# An antibody Fv against a Chloroflexota DUF370 protein

The target was a DUF370 domain-containing protein from Chloroflexota. Its site consisted mainly of strands and loops, mixing hydrophobic and charged side chains, with a small helical contribution.

Target sequence: MQIVIIGEYEVSYDAAGEPALIIHHVVRGYDAAGFDAATAAELGALLAVRQKRIRELGSYRAVFGAGGDVTLYTATNQRAVYLTSEQAARLATLLTATS

Starting Fv: VH: EVQLVESGGGLVQPGGSLRLSCAASGFTLDGNLINWVRQAPGKGLEWVGEIFILQNEVTTHYAESVKGRFTISRDDSKNSLYLQMNSLKTEDTAVYYCARDTVRLRFLRRSGDGEAPWGQGTTVTVSS VL: DIVMTQTPLSLSVTPGQPASISCKSSQSLELFNAPDSLNWVLQKPGQSPQRLIYEVSKRDSGVPDRFSGSGSGTDFTLKISRVEAEDVGVYYCMQHKDLPTFGQGTKLEIK

In silico complex, binder last:
């Protein structure tokens, strides 16, 4: 299990975990997003490509900006997570790291 | 003996600037959420802004009434925070407090996490 | 912004009698997998504010057990089972689900 601070989030990744990825909003003190291992891997791959796109990931809609930022929206269109380009790159590194 | 001590208050004219300090003792700023809260004469408490620092990540947020005019920063060498106040208005006249609040870290833990000290306050008067 | 509304704004209590302060939020303070983001703060005359209650119902260290917090969602209550002279001051509720906001305050006096 790996734990890193990215922006205002405490991020936990464990490919064997359920959920495998937890994005916890530190200042507000709640889980902003969670993903199973397959969805976390897909998120990591999409972040690594750094292309403008929109994808449904689990129960979230992910909006990838042309500049490399990402926003995760809930099913009710509330902004759950926002990462700048630099922060998104750090998350991509966490999710795509080998061994 | 976790403590916060504010300083730097004073009299300033509208449009002026002032920098307040919040010195922390008994804990390090890393891993802690610090709020700035003000109280105008005879009025209630008003949140001004917050700073959270962990593993070199710095997050700040501001009340709409001060956004763009006030900036919170830190000086690690002095274990201190600053509130830089620019373009001051008469309605900014208040006692300013810094206060630590509890954060709910999901995976990491910090010593002293349960205590929520407030400083004694420093008075800012904006008057012509 | 989430608006916090306190009632009553002023309360005069005979020593030894109970007191109750209501705090309502304009939006639910419920969080996923976390306690509601609601604190109670007391400012005694001539003093800095001090936190009494966090996470709705958890007392800070040194806070007497005659103070209790309860509620969920949009409706929260601070109760003092038996008011003492040292309890005088202004009580504020504060939410931190979003950018923090305080209620207007409730002034507690001894009758």
């Amino acid at each position: 299990m790996q734990i890193v601070i990215i922006g205002e989030y405490e991020v936990s990744y464990d490919a064997a975990g359920e959920p495998a990825l937890i994005i916890h909003h530190v200042v507000r003190g709640y889980d902003a997003a969670g993903f199973d291992a397959a969805t976390a891997a897909e998120l990591g791959a999409l972040l690594a490509v750094r292309q403008k796109r929109i994808r449904e990931l689990g129960s979230y809609r992910a909006v990838f900006g042309a500049g490399g930022d990402v926003t995760l929206y809930t099913a009710t269109n509330q902004r759950a997570v926002y990462l700048t380009s630099e922060q998104a790159a750090r998350l991509a590194t966490l999710l795509t790291a080998t061994s | 003996e976790v403590q916060l001590v504010e300083s730097g208050g004073g009299l300033v004219q509208p449009g002026g600037s002032l920098r307040l300090s919040c010195a922390a003792s008994g804990f390090t700023l890393d891993g802690n959420l610090i709020n700035w809260v003000r109280q105008a004469p005879g009025k209630g408490l008003e949140w001004v802004g917050e700073i959270f620092i962990l593993q070199n990540e710095v997050t700040t947020h501001y009340a709409e009434s001060v956004k763009g005019r006030f900036t919170i920063s830190r000086d690690d060498s002095k274990n201190s925070l600053y509130l830089q106040m620019n373009s001051l208005k008469t309605e900014d006249t208040a006692v300013y407090y810094c206060a630590r609040d509890t954060v709910r870290l999901r995976f990491l833990r910090r010593s002293g996490d349960g205590e929520a000290p407030w400083g004694q306050g420093t008075t800012v008067t904006v008057s012509s | 912004d989430i608006v916090m509304t306190q009632t009553p704004l002023s309360l005069s209590v005979t020593p030894g009698q109970p007191a109750s302060i209501s705090c309502k939020s304009s939006q639910s303070l419920e969080l996923f997998n976390a306690p509601d983001s609601l604190n109670w703060v007391l400012q005694k005359p001539g003093q800095s504010p001090q936190r009494l209650i966090y996470e709705v119902s958890k007392r800070d260290s040194g806070v007497p057990d005659r103070f209790s917090g309860s509620g969920s969602g949009t409706d929260f209550t601070l109760k003092i089972s038996r008011v003492e002279a040292e309890d005088v001051g202004v009580y504020y509720c504060m939410q931190h689900k979003d950018l923090p906001t305080f209620g207007q305050g409730t002034k507690l006096e001894i009758k």

Binder residues are marked HC (heavy chain) or LC (light chain) and numbered sequentially along each chain; unmarked residues are the target's. All structures and effects on binding were computed, so they are plausible estimates and not measurements. Each variant was built on the best design so far, called the template.

## CDR-H3 and its neighbours

Swapped into the template, HC Val103Gln and HC Arg106His were predicted to impair binding. HC Val103 had only grazed Val26, whereas HC Arg106 had lain against Ile22 and His24, formed a salt bridge with Asp31 and hydrogen-bonded to Glu10 through its backbone. A shorter, mostly neutral histidine would probably lose that bridge, but the variant could not be placed reliably.

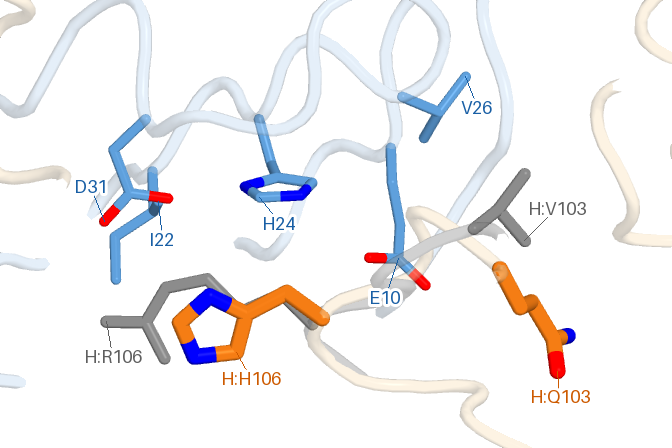
HC Arg106His and HC Val103Gln near Glu10, His24, Val26 and Asp31, with old side chains gray, new ones orange and target residues blue. These views use one predicted model apiece and draw its polar contacts as dashes; only those that persist from model to model count as bonds in the text.

The HC Glu50Asp and HC Leu108Phe edits compromised predicted affinity. HC Glu50 had paired with Arg28, and HC Leu108 had rested on Ile3 and Ile5. Aspartate may have been too short or phenylalanine too bulky, though no dependable complex emerged to show either.

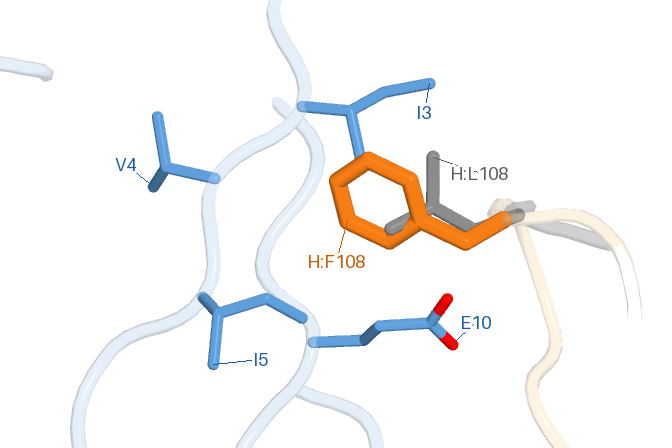
HC Leu108Phe with Ile3, Val4, Ile5 and Glu10.

In modelled binding, HC Phe107Tyr with LC Asp98Gln was an improvement, and this variant became the template. The ring at HC 107 stayed against Ile3, Glu10 and Ser12 while exchanging Ile22 for Met1. Backbone hydrogen bonds persisted from HC 107 to Glu10 and from LC 98 to Arg28. The altered ring packing may have helped, but neither edit was tested alone.

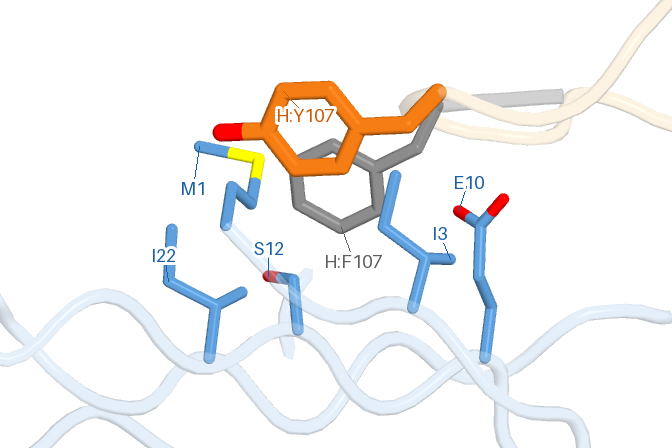
HC Phe107Tyr with Met1, Ile3, Glu10, Ser12 and Ile22.

Introduced together, HC Gln55Glu and HC Arg106Lys weakened computed binding. HC Gln55 had touched Ile5 and hydrogen-bonded to its backbone; glutamate, whose side chain lacks a donor, made no lasting contact. Lysine kept the Asp31 salt bridge but no longer packed against Ile22 or Asp31. HC Glu57 also left Ile5 and Ile6 and bonded to Gln87.

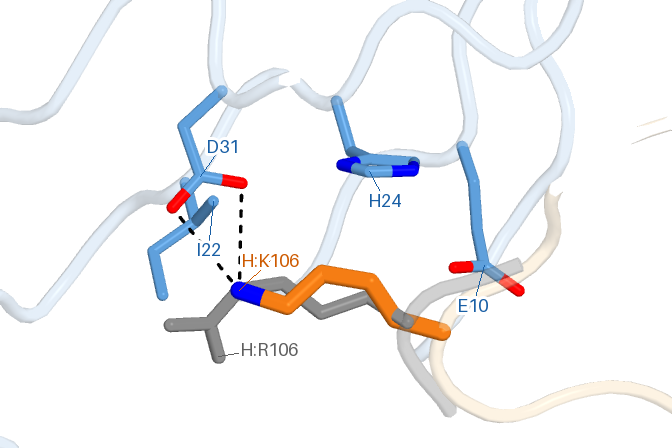
HC Arg106Lys with Glu10, Ile22, His24 and Asp31.

The HC Gln55Gly and HC Tyr107Leu edits severely compromised expected affinity. They removed the side chain that met Ile5 and the ring that spanned Met1, Ile3, Glu10 and Ser12. Lost packing was a plausible cause, although the variant's position on the target was uncertain.

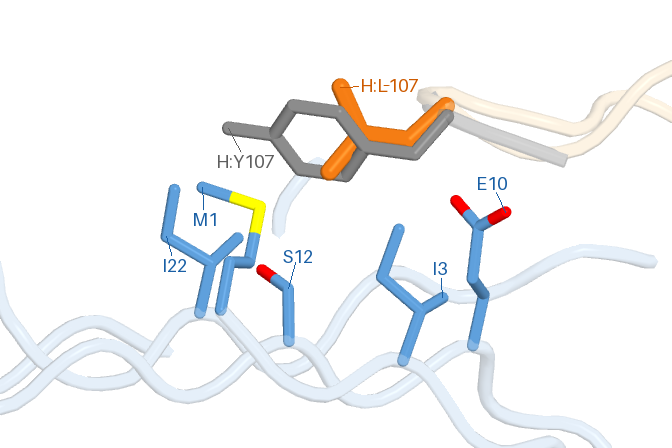
HC Tyr107Leu with Met1, Ile3, Glu10 and Ser12.

For predicted binding, HC Arg104Ser with HC Tyr107Leu was a large step backward. HC Arg104 had bonded to His24 through its backbone, which serine could in principle also do. Suspicion therefore fell again on the missing ring, without a trustworthy structure to confirm it.

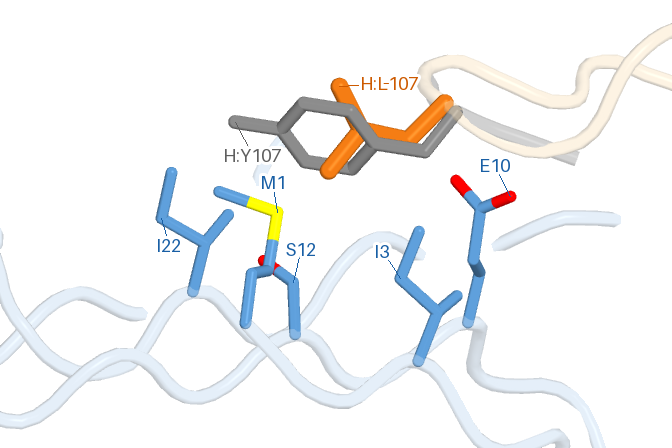
HC Tyr107Leu beside Met1, Ile3, Glu10, Ser12 and Ile22.

Placed in the template, HC Glu57Asp and HC Tyr107Leu impaired modelled binding. Leucine kept the backbone bond to Glu10 but packed only against Ile3, supporting the idea that a ring covered this patch better. The shorter HC Asp57 still bonded to the Gly7 backbone and reached Gln87, but lost the salt bridge with Arg90.

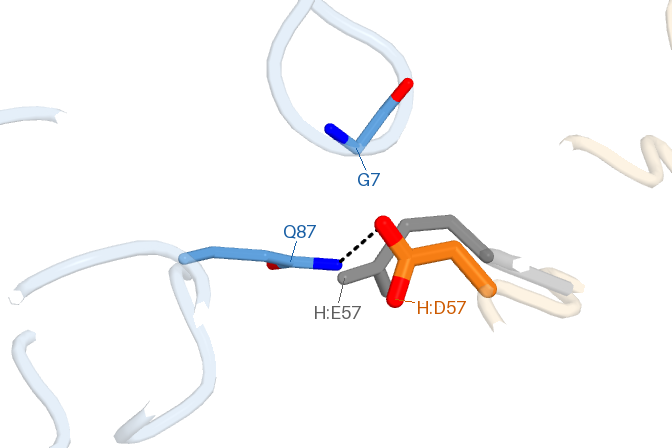
HC Glu57Asp with Gly7 and Gln87, the old binder laid onto the new pose.

## The charged residues Glu10, Asp31 and Arg28

The HC Leu105Arg and LC Gln98Ser edits lowered predicted affinity. Arginine stayed on Val26 and replaced leucine's packing against Glu10 with a salt bridge. However, HC Leu108 lost its backbone bond to Glu10 and its contact with Ile5, and LC Ser98 no longer bonded to Arg28. The new charge pair apparently did not repay those losses.

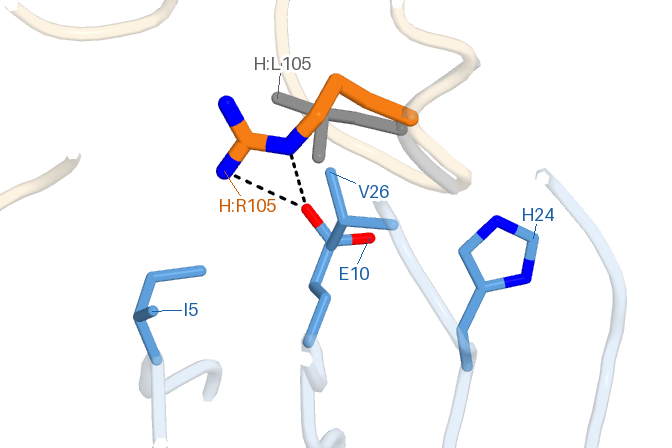
HC Leu105Arg with Ile5, Glu10, His24 and Val26.

In computed binding, HC Arg106Glu with LC Leu99Gln fell far behind the template. LC Leu99 had merely brushed Arg28, while HC Arg106 had paired with Asp31. No reliable arrangement was obtained, but a glutamate near Asp31 and Glu10 would probably be repelled.

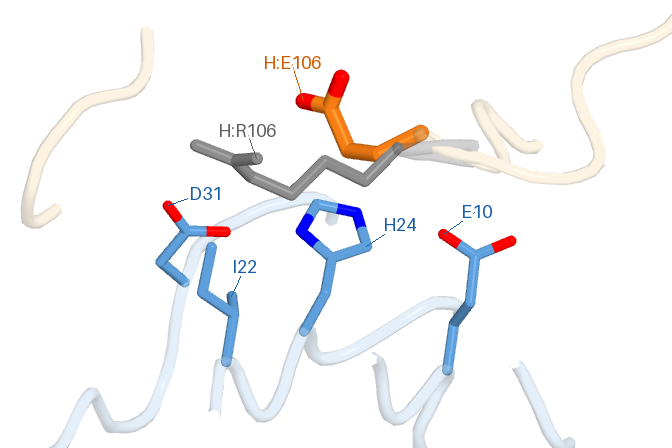
HC Arg106Glu with Glu10, Ile22, His24 and Asp31.

Added to the template, LC Ser37Phe and LC Pro100Asp were predicted to weaken binding. Both old residues had scarcely reached Arg28. Phenylalanine now lay against Arg28 and Tyr30, and aspartate formed a salt bridge with Arg28, so the direct contacts did not explain the result. Possible costs were the loss of proline's rigidity and a new approach of HC Glu50 to the like-charged Glu8.

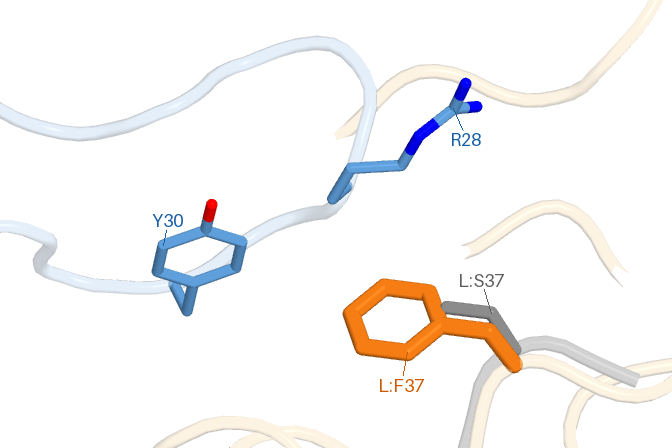
LC Ser37Phe with Arg28 and Tyr30, the old binder laid onto the new pose.

## CDR-H2 and the surface around Glu8 and Val26

The HC Glu50Phe and HC Thr59Ser edits compromised modelled affinity. Phenylalanine gave up the Arg28 salt bridge for glancing contact with Glu8 and Val27, while serine hydrogen-bonded to Glu8 where threonine had packed. Together with the earlier aspartate variant, this suggested that HC 50 needed both the charge and the reach of glutamate.

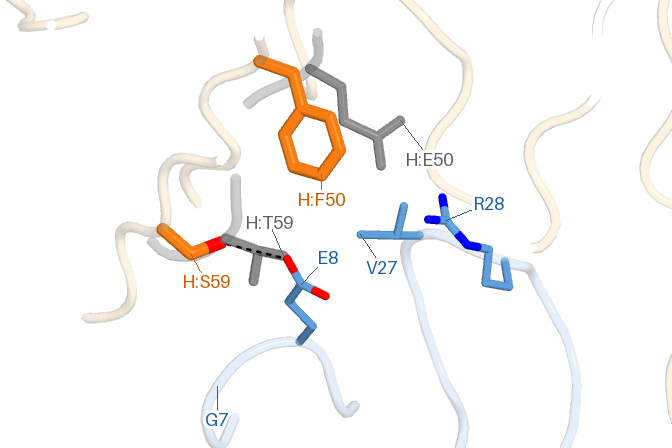
HC Thr59Ser and HC Glu50Phe with Gly7, Glu8, Val27 and Arg28.

In predicted binding, HC Phe52Leu with LC Leu31Ala was a large improvement, and both edits were carried forward. HC Leu52 kept Val26 and Val27 and also reached Glu8, while LC Ala31 still touched Tyr30. HC Glu57 moved from Ile5 and Ile6 to Gln87, HC Arg104 gained a backbone-to-backbone bond with Val26, and HC Arg106 left Ile22. Smaller side chains may have let the loops settle better, although similar shifts had also appeared in less favored variants.

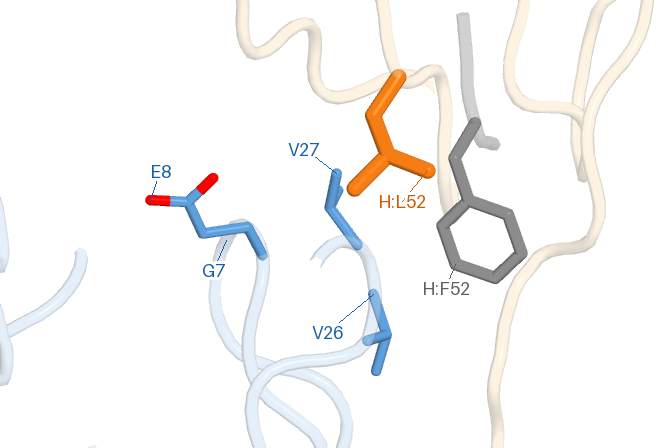
HC Phe52Leu with Gly7, Glu8, Val26 and Val27.

Swapped into this template, HC Leu54Asp and HC Leu105Arg sharply impaired expected binding. Aspartate remained against Ile5, placing a charge on a hydrophobic side chain. Arginine kept Val26 but lost the packing against Glu10, this time without a salt bridge in return. Both positions seemed better suited to leucine.

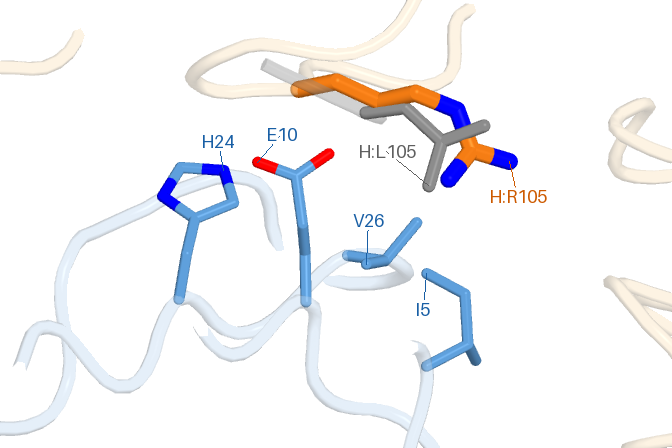
HC Leu105Arg with Ile5, Glu10, His24 and Val26.

The HC Leu52Phe and LC Lys97Phe edits greatly reduced computed affinity. With phenylalanine restored, HC 52 lost Glu8, and the bonds from HC Glu57 to Gln87 and from HC Arg104 to Val26 disappeared. That reversal argued for leucine, but LC Phe97 could have shared the blame: it still touched Tyr30 yet lacked the backbone bond lysine had made to it.

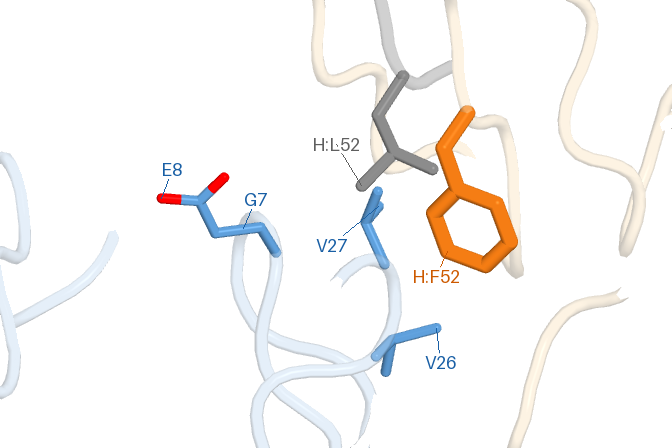
HC Leu52Phe with Gly7, Glu8, Val26 and Val27.

## CDR-L3 and the stretch from Arg28 to Asp31

For modelled binding, LC Ser37Pro with LC Gln98Asp was a step forward and became the template. LC Asp98, the starting residue, kept the backbone bond to Arg28. LC 37 stayed at the fringe of Arg28 and lost its faint contact with Tyr30, and HC Leu52 left Val26. These contacts did not explain the gain, though proline may have steadied CDR-L1.

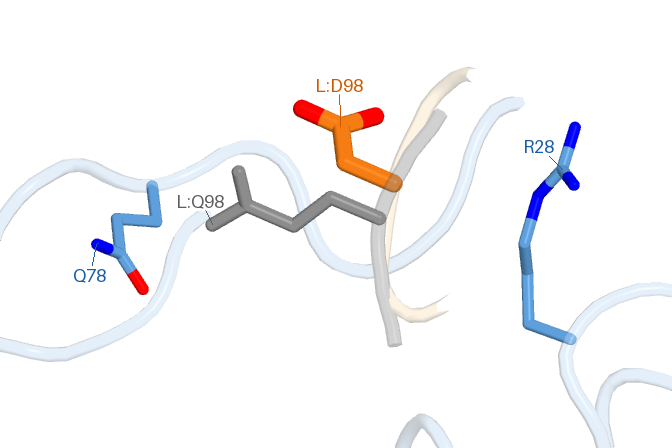
LC Gln98Asp with Arg28 and Gln78.

Introduced into the template, HC Arg106Thr and LC Asp98Gly strongly impaired predicted binding. Threonine kept the backbone bond to Glu10 and the contact with His24 but could not form a salt bridge with Asp31. Glycine lost the backbone bond to Arg28, perhaps because it loosened the loop.

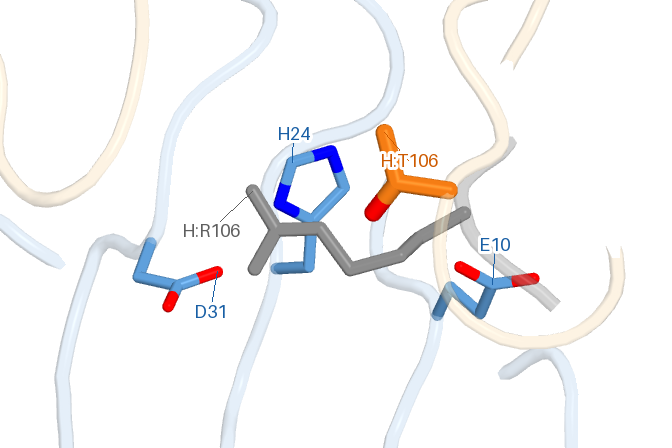
HC Arg106Thr with Glu10, His24 and Asp31.

## The whole interface

The best design carried HC Phe52Leu, HC Phe107Tyr, LC Leu31Ala and LC Ser37Pro, with LC 98 back at aspartate. It was predicted to bind far better than the start, and its interface was modelled with confidence.

Final Fv: VH: EVQLVESGGGLVQPGGSLRLSCAASGFTLDGNLINWVRQAPGKGLEWVGEILILQNEVTTHYAESVKGRFTISRDDSKNSLYLQMNSLKTEDTAVYYCARDTVRLRYLRRSGDGEAPWGQGTTVTVSS VL: DIVMTQTPLSLSVTPGQPASISCKSSQSLEAFNAPDPLNWVLQKPGQSPQRLIYEVSKRDSGVPDRFSGSGSGTDFTLKISRVEAEDVGVYYCMQHKDLPTFGQGTKLEIK

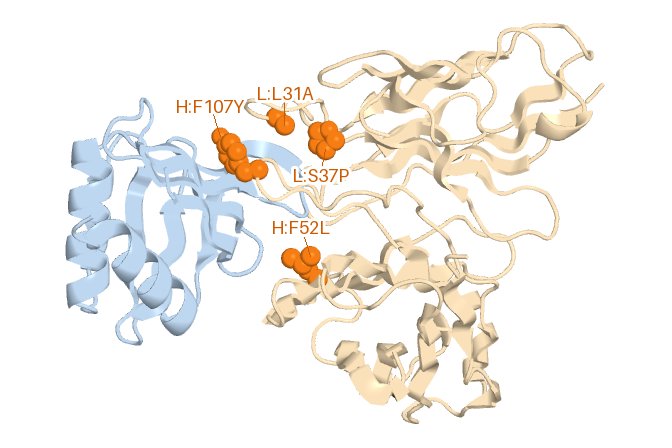
The final complex, with the target pale blue, the binder pale orange and side chains that differ from the start as orange spheres.

Because edits came in pairs, preferences at single positions remained inferences. In CDR-H3, the predictions favored backbone bonds to Glu10, arginine at HC 106 for Asp31, an aromatic ring, preferably tyrosine, at HC 107 over Met1 and Ile3, and leucines at HC 105 and HC 108 against Val26, Ile3 and Ile5. In CDR-H2, they favored glutamates at HC 50 and HC 57, long enough to reach Arg28 and Arg90, leucine at HC 52 beside Glu8 and Val27, and uncharged HC Leu54 and HC Gln55 on Ile5.

On the light chain, they favored compact residues at LC 31 and LC 37, and backbone bonds from LC Lys97 to Tyr30 and from aspartate or glutamine at LC 98 to Arg28. They disfavored shortening or reversing the salt-bridging side chains, replacing the interface leucines with charged or bulkier residues, and placing serine or glycine at LC 98. Neither variant that added a salt bridge improved predicted binding.